The binder covers a patch on a ubiquitin-like domain-containing protein from Saprolegniaceae: a helix offering greasy side chains and an acidic end, an adjoining strand, and an N-terminal loop studded with hydrophobic residues.

Target sequence: MEKLQLAIPTTRDVPDEESKVDDARRLQEEDIDIVFELPDGSEVQEKFKKGQTIAVLKSYLSMEFDLPMESLKLLHRDTTLIDPYTITDYPDLEALDHVRLRVKQSRK

Starting design, an 85-residue helical minibinder: SPEMNRAFKRLRQILREAEKKNPRLGHALRQELYEFVAKYGQDKAMFVEFLELIEEVLYQYGLPEIAEKVKELIGVVEEMVARDQ

A model of the two together, with the target as the first chain:
């Protein structure tokens, strides 16, 4: 049975010698501040890691604002963000430390 | 499941209380909750394991009164697990 662990900064060991792996890990651990434009016109801000998925962003919105996850659509500009992808999977988001996303609630 | 939605909401409230006393810790624990829900959905047994980790961290960071609220929630979710059997 897999046990969950909280992310705690650890003493850094000698790297695995793969600089490409180190770069990918470093980018995924970078912070990004996200401002969500909610359907009612209000805004909220929360900090995430760039390695987190869009599903995690929707989980945050669902819990904090009682919005069913299946009804949520997240957009950056006009691009719909897709649940299994990470922030680093989107070139237009990858380099940002601050971004605005629109939250739409689809009809049901 | 409405019972699990209420349990998630209760934990969120508890973690907001923790965040008022220790903002970095509270934020980190809320992030862990979002990750849990995204990965495991409403798996009750996994949620019990998750709550036990949260409780332990709260004791480690000097928030025993808040940790006791998590312990009470563990009991509630464990009854849900037992009913599913």
């Amino acid at each position: 049975m897999e046990k969950l662990q909280l992310a705690i900064p650890t003493t850094r060991d000698v790297p695995d010698e793969e600089s490409k792996v180190d770069d990918a890990r470093r980018l995924q651990e970078e912070d990004i501040d996200i401002v969500f434009e909610l359907p009612d016109g209000s805004e909220v801000q929360e900090k995430f890691k760039k390695g987190q998925t869009i599903a995690v962003l929707k989980s945050y919105l669902s819990m904090e604002f009682d919005l069913p996850m299946e009804s949520l659509k997240l957009l950056h500009r006009d691009t719909t963000l897709i649940d299994p992808y990470t922030i680093t999977d989107y070139p237009d988001l990858e380099a940002l430390d601050h971004v605005r996303l629109r939250v739409k609630q689809s009809r049901k | 499941s409405p019972e699990m939605n209420r349990a998630f909401k209760r934990l969120r409230q508890i973690l907001r209380e923790a965040e008022k006393k220790n903002p970095r810790l509270g934020h980190a624990l809320r992030q862990e909750l979002y990750e849990f829900v995204a990965k495991y959905g409403q798996d009750k047994a996994m949620f019990v394991e998750f709550l036990e980790l949260i409780e332990e961290v709260l004791y480690q960071y000097g928030l025993p009164e808040i940790a006791e609220k998590v312990k009470e929630l563990i009991g509630v979710v464990e009854e849900m697990v037992a009913r599913d059997q």

All structures and changes in binding described here are computed predictions, not laboratory observations.

The first mutant changes the binder's glutamate 35 to aspartate and phenylalanine 36 to histidine in helix 2, and leucine 53 to methionine in helix 3. It ranks far lower than the starting design. Originally, Glu35 hydrogen-bonds to target Gln52 and rests on Val56, while Phe36 and Leu53 lie by target Leu4. The shorter aspartate may not reach, but the mutant cannot be placed reliably.

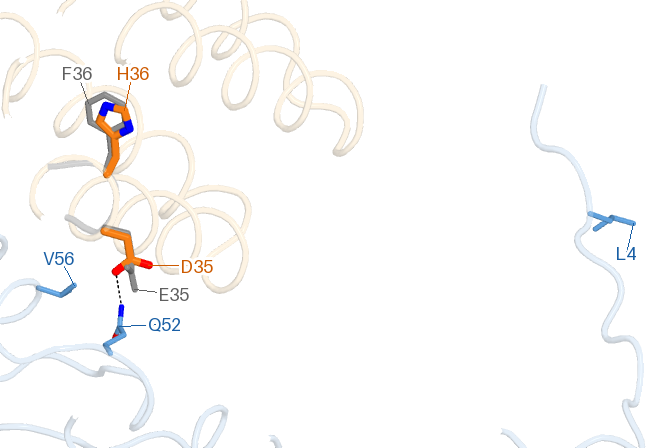
Glutamate 35 to aspartate and phenylalanine 36 to histidine, old side chains gray and new orange, with target Leu4, Gln52 and Val56 in blue. Each close-up shows one of several predicted models, with close polar atoms joined by dashes; the text follows the consensus of the predictions, so the two can differ.

Arginine 16 to asparagine in helix 1, with histidine 27 to asparagine and valine 37 to tryptophan in helix 2, is predicted to impair binding greatly. In the starting design, Arg16 pairs with target Glu64, His27 hydrogen-bonds to target Glu46 and Lys47, and Val37 meets target Met63. No dependable complex emerges, so lost polar bonds and crowding are only possibilities.

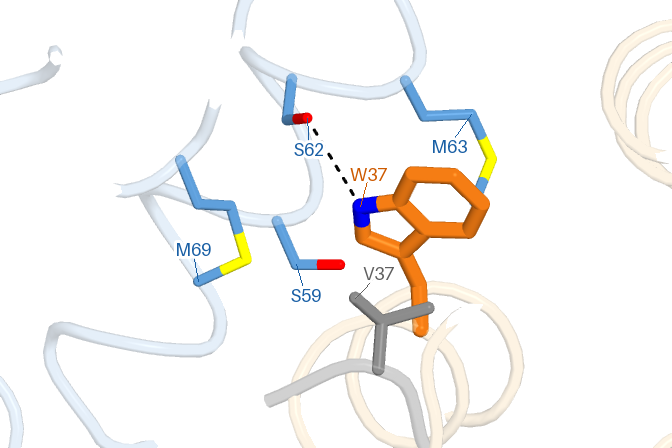
Valine 37 to tryptophan, near target Ser59, Ser62 and Met63.

Leucine 29 to valine, in helix 2, ranks higher and becomes the current lead. Leu29 has no lasting contact, whereas valine grazes target Ile8, which binder Glu32 now also meets. The benefit may be indirect.

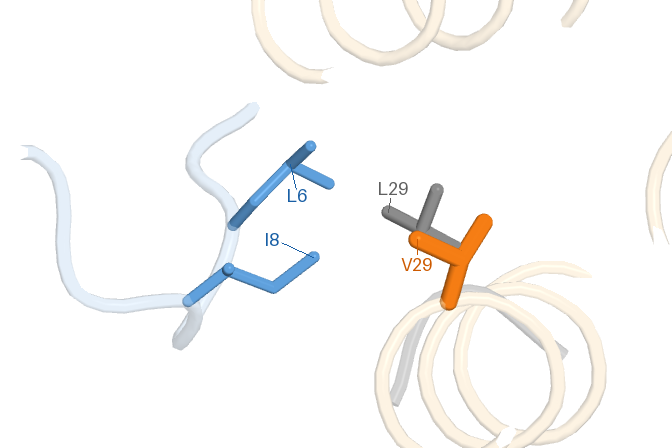
Leucine 29 to valine, with target Leu6 and Ile8.

For lysine 9 to tyrosine, in helix 1, the predicted effect is negative. Lysine skims target Asp66, while tyrosine finds no partner. Removing a positive charge near an acidic residue may be the cost.

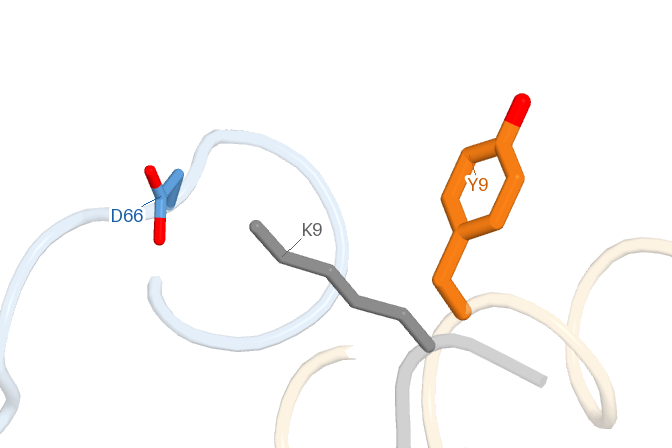
Lysine 9 to tyrosine, beside target Asp66.

Leucine 53 to aspartate is predicted to impair binding. Leucine lies against target Leu4 and Leu6; aspartate keeps Leu4 and bonds to its backbone but loses Leu6. That bond probably cannot repay placing a charge among greasy side chains.

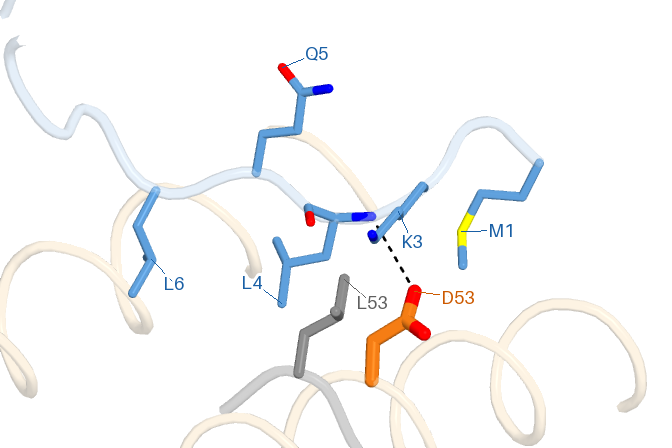
Leucine 53 to aspartate, with target Leu4, Gln5 and Leu6.

A helix 2 mutant combines valine 29 to leucine, glutamine 31 to methionine and valine 37 to glycine. It ranks higher and is now the current lead. The restored Leu29 settles against target Ile8. Met31 trades glutamine's hydrogen bonds to target Lys47 and Gln52 for packing against Glu46 and Phe48, whose ring suits a flexible, nonpolar neighbor. Gly37 only brushes target Ser59 and Met63, where valine sat snugly. No single substitution can claim the gain.

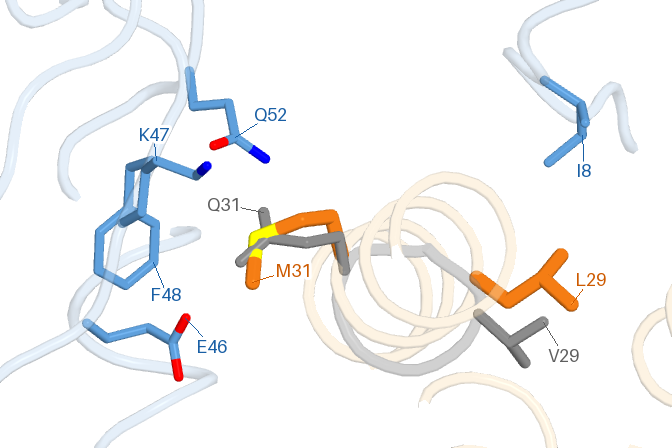
Glutamine 31 to methionine and valine 29 to leucine, with target Ile8, Glu46 and Phe48.

Together, leucine 29 to valine, glutamate 35 to tyrosine and leucine 53 to tryptophan rank far lower. Val29 releases target Ile8, Tyr35 keeps target Val56 and adds Leu6, and Trp53 leaves target Leu4 and Leu6 for Ile8. Since valine 29 helped earlier, the bulky aromatics seem likelier culprits.

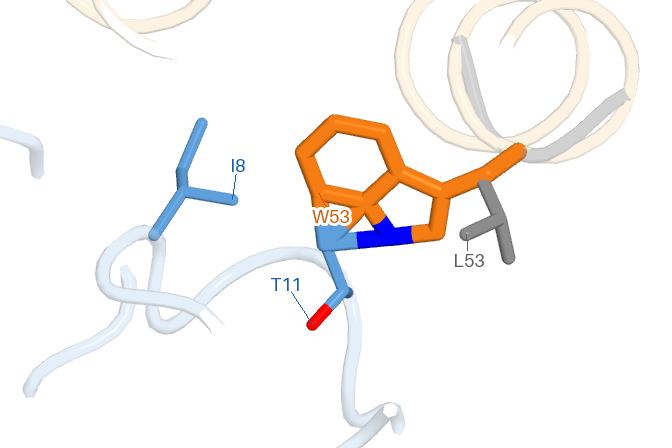
Leucine 53 to tryptophan, with target Ile8 and Thr11 and the old binder overlaid on the new pose.

The predicted effect of arginine 16 to leucine, histidine 27 to methionine and alanine 28 to isoleucine is strongly negative. Leu16 forfeits the salt bridge to target Glu64. Met27 lies along the target strand without histidine's hydrogen bonds, and Ile28 adds target Ile8 to alanine's contact with Pro9. Extra greasy contact apparently cannot replace the polar pairings.

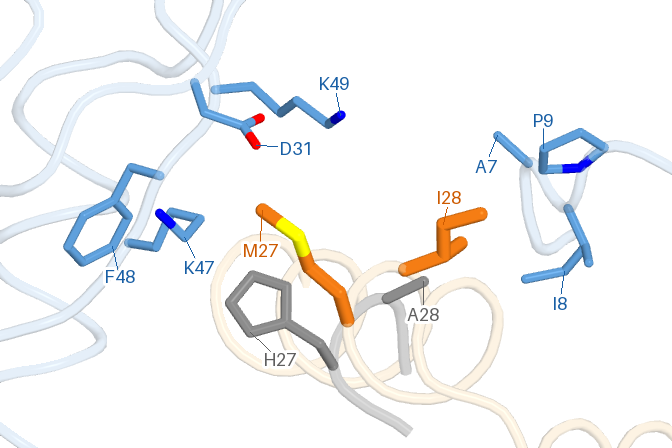
Histidine 27 to methionine and alanine 28 to isoleucine, with target Ile8, Pro9, Lys47 and Phe48.

Changing glutamate 32 to tyrosine, tyrosine 34 to threonine and glutamate 35 to lysine is predicted to impair binding severely. In the current lead, Glu32 bonds to the backbone of target Ala7, Tyr34 spans target Ser59, Tyr60, Met63 and Glu64, and Glu35 touches target Val56. The mutant has no trustworthy placement, perhaps because this stretch of helix 2 holds both the target's loop and its helix.

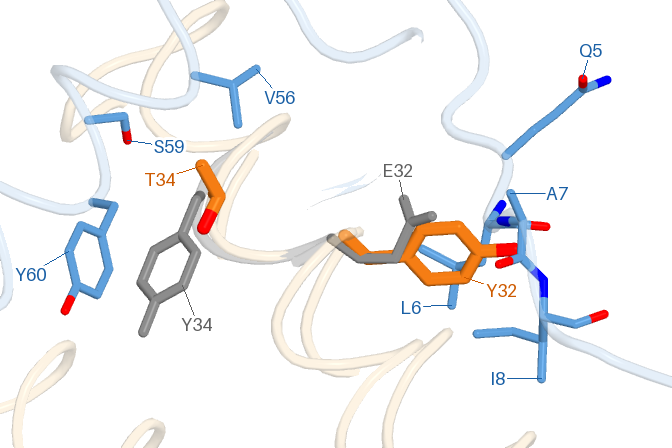
Glutamate 32 to tyrosine and tyrosine 34 to threonine, overlaid on the earlier pose, with target Leu6, Ala7, Ser59 and Tyr60.

Glutamate 49 to glutamine, in helix 3, leaves the ranking essentially unchanged. Glutamate only skims target Met1 and Leu4, and glutamine holds neither, so little seems at stake.

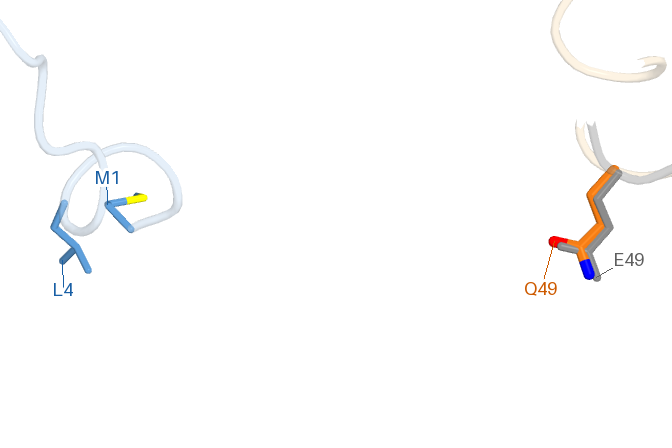
Glutamate 49 to glutamine, near target Met1 and Leu4.

With glutamate 49 to leucine, the predicted effect is neutral. Although hydrophobic, leucine does not turn glutamate's faint contacts with target Met1 and Leu4 into packing. Neither single mutant is kept.

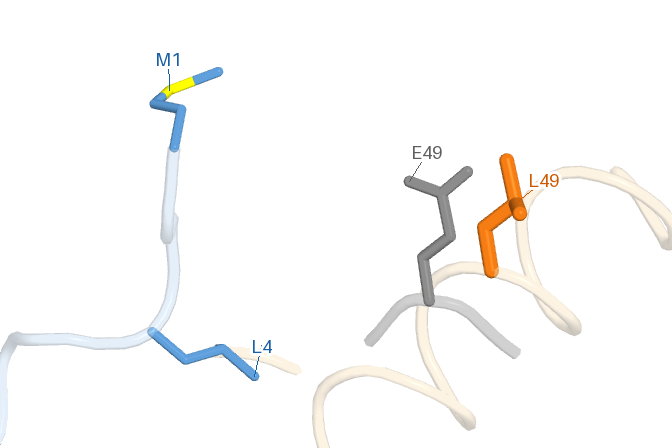
Glutamate 49 to leucine, near target Met1 and Leu4.

Leucine 33 to phenylalanine and alanine 38 to serine in helix 2, with valine 57 to arginine in helix 3, rank lower. Position 33 still meets target Met63, and 38 still meets target Ala55 and Val56. Arg57 swaps valine's packing against target Ile8 for a bond to its backbone and contact with Leu6. Polar groups may fit these greasy sites poorly.

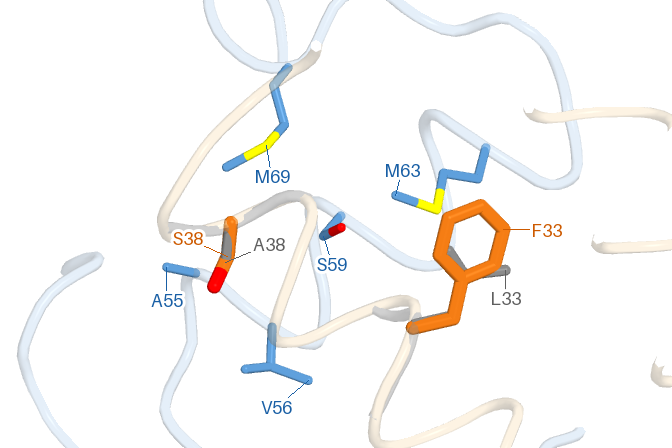
Alanine 38 to serine and leucine 33 to phenylalanine, with target Ala55, Val56 and Met63.

The combination of glycine 37 to valine, phenylalanine 50 to leucine and tyrosine 59 to arginine is predicted to impair binding. Val37 regains its packing against target Ser59 and Met63, while binder Arg12 loses its own against Met63. In helix 3, position 50 moves from target Leu6 to Leu4, and 59 stays clear of the interface. These contacts leave the loss unexplained.

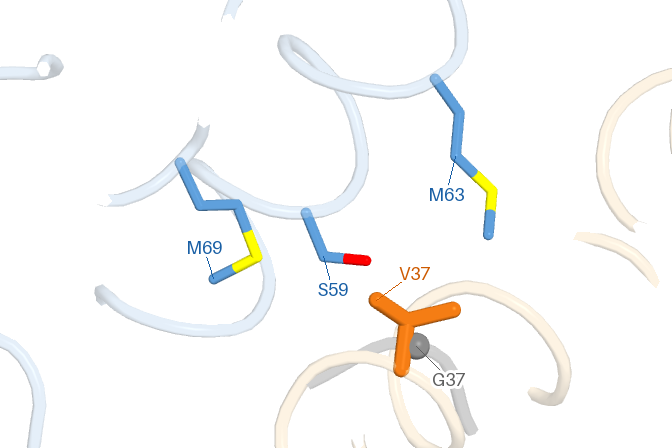
Glycine 37 to valine, with target Ser59, Met63 and Met69.

Alanine 28 to valine, alanine 38 to valine and tyrosine 61 to threonine have a negative predicted effect. Val28 loses target Pro9, while Val38 retains target Ala55 and Val56. In helix 3, Thr61 gives up tyrosine's contact with target Ile8 and its bond to the Pro9 backbone, plausibly loosening the hold on the loop.

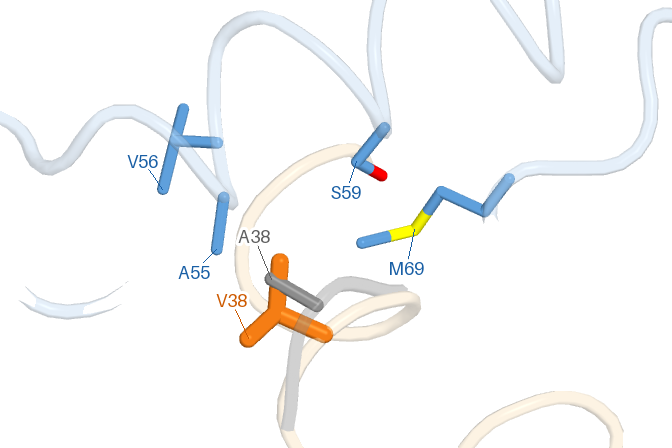
Alanine 38 to valine, with target Ala55, Val56 and Ser59.

A helix 2 mutant carrying arginine 24 to methionine, alanine 28 to phenylalanine and leucine 29 to isoleucine ranks lower. These positions lose touch with target Pro9 and Ile8, the binder shifts, and its Glu32 lets go of target Leu6 and Ala7. The phenylalanine ring may be too large here.

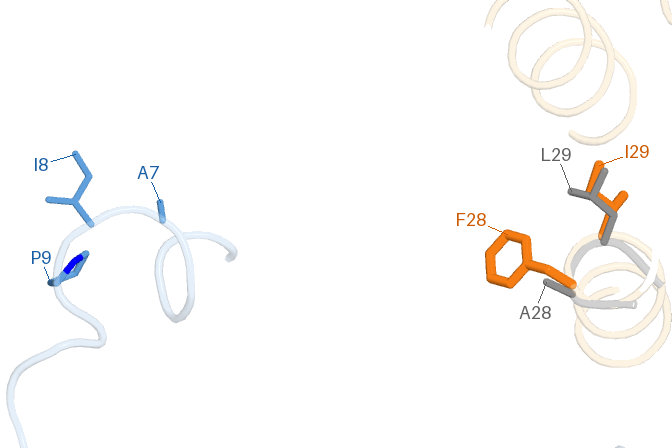
Alanine 28 to phenylalanine and leucine 29 to isoleucine, with target Ala7, Ile8 and Pro9.

Glutamate 17 to alanine, glutamate 49 to glutamine and phenylalanine 50 to leucine are together predicted to improve binding, and are carried forward. Position 17, in helix 1, stays off the target. Gln49 now rests on target Leu4 and bonds to its backbone, while Leu50 only grazes target Leu4 and Leu6, easing phenylalanine's contact with the latter. Glutamine alone was neutral, so its smaller neighbor may let it approach, though no mutant isolates this.

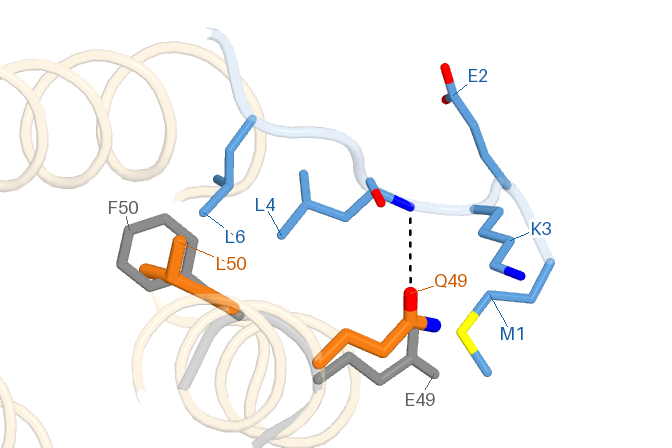
Glutamate 49 to glutamine and phenylalanine 50 to leucine, with target Met1, Leu4 and Leu6.

This design is the best overall, ranking far higher than the start, with a confidently predicted interface. It differs by Ala17, Met31, Gly37, Gln49 and Leu50.

Final sequence: SPEMNRAFKRLRQILRAAEKKNPRLGHALRMELYEFGAKYGQDKAMFVQLLELIEEVLYQYGLPEIAEKVKELIGVVEEMVARDQ

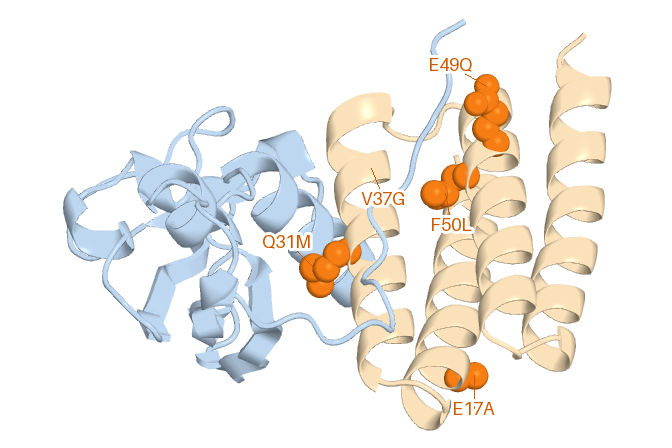
The final complex, target pale blue and binder pale orange, with side chains that differ from the start as orange spheres.

The predictions favor a binder that answers the target's acidic residues with positive charges and hydrogen bonds: Arg12 and Arg16 for target Glu64, His27 and Arg30 for target Glu46. Between them, helix 2 supplies nonpolar packing, with Met31 on target Phe48, Leu33 and aromatic Tyr34 on target Met63, and small residues at 37 and 38 facing the target helix.

Along the target's loop, they favor aliphatic Leu53 against Leu4 and Leu6, Leu29 and Val57 against Ile8, and compact Ala28 beside Pro9, with binder Glu32, Gln49 and Tyr61 bonding to the loop's backbone. They disfavor aspartate at binder position 53 and tyrosine at 9. Less certainly, because those substitutions come in groups, they argue against bulky residues at 28, 37 and 53, shortening Tyr34 or Tyr61, and trading the polar anchors at 16 and 27 for greasy side chains.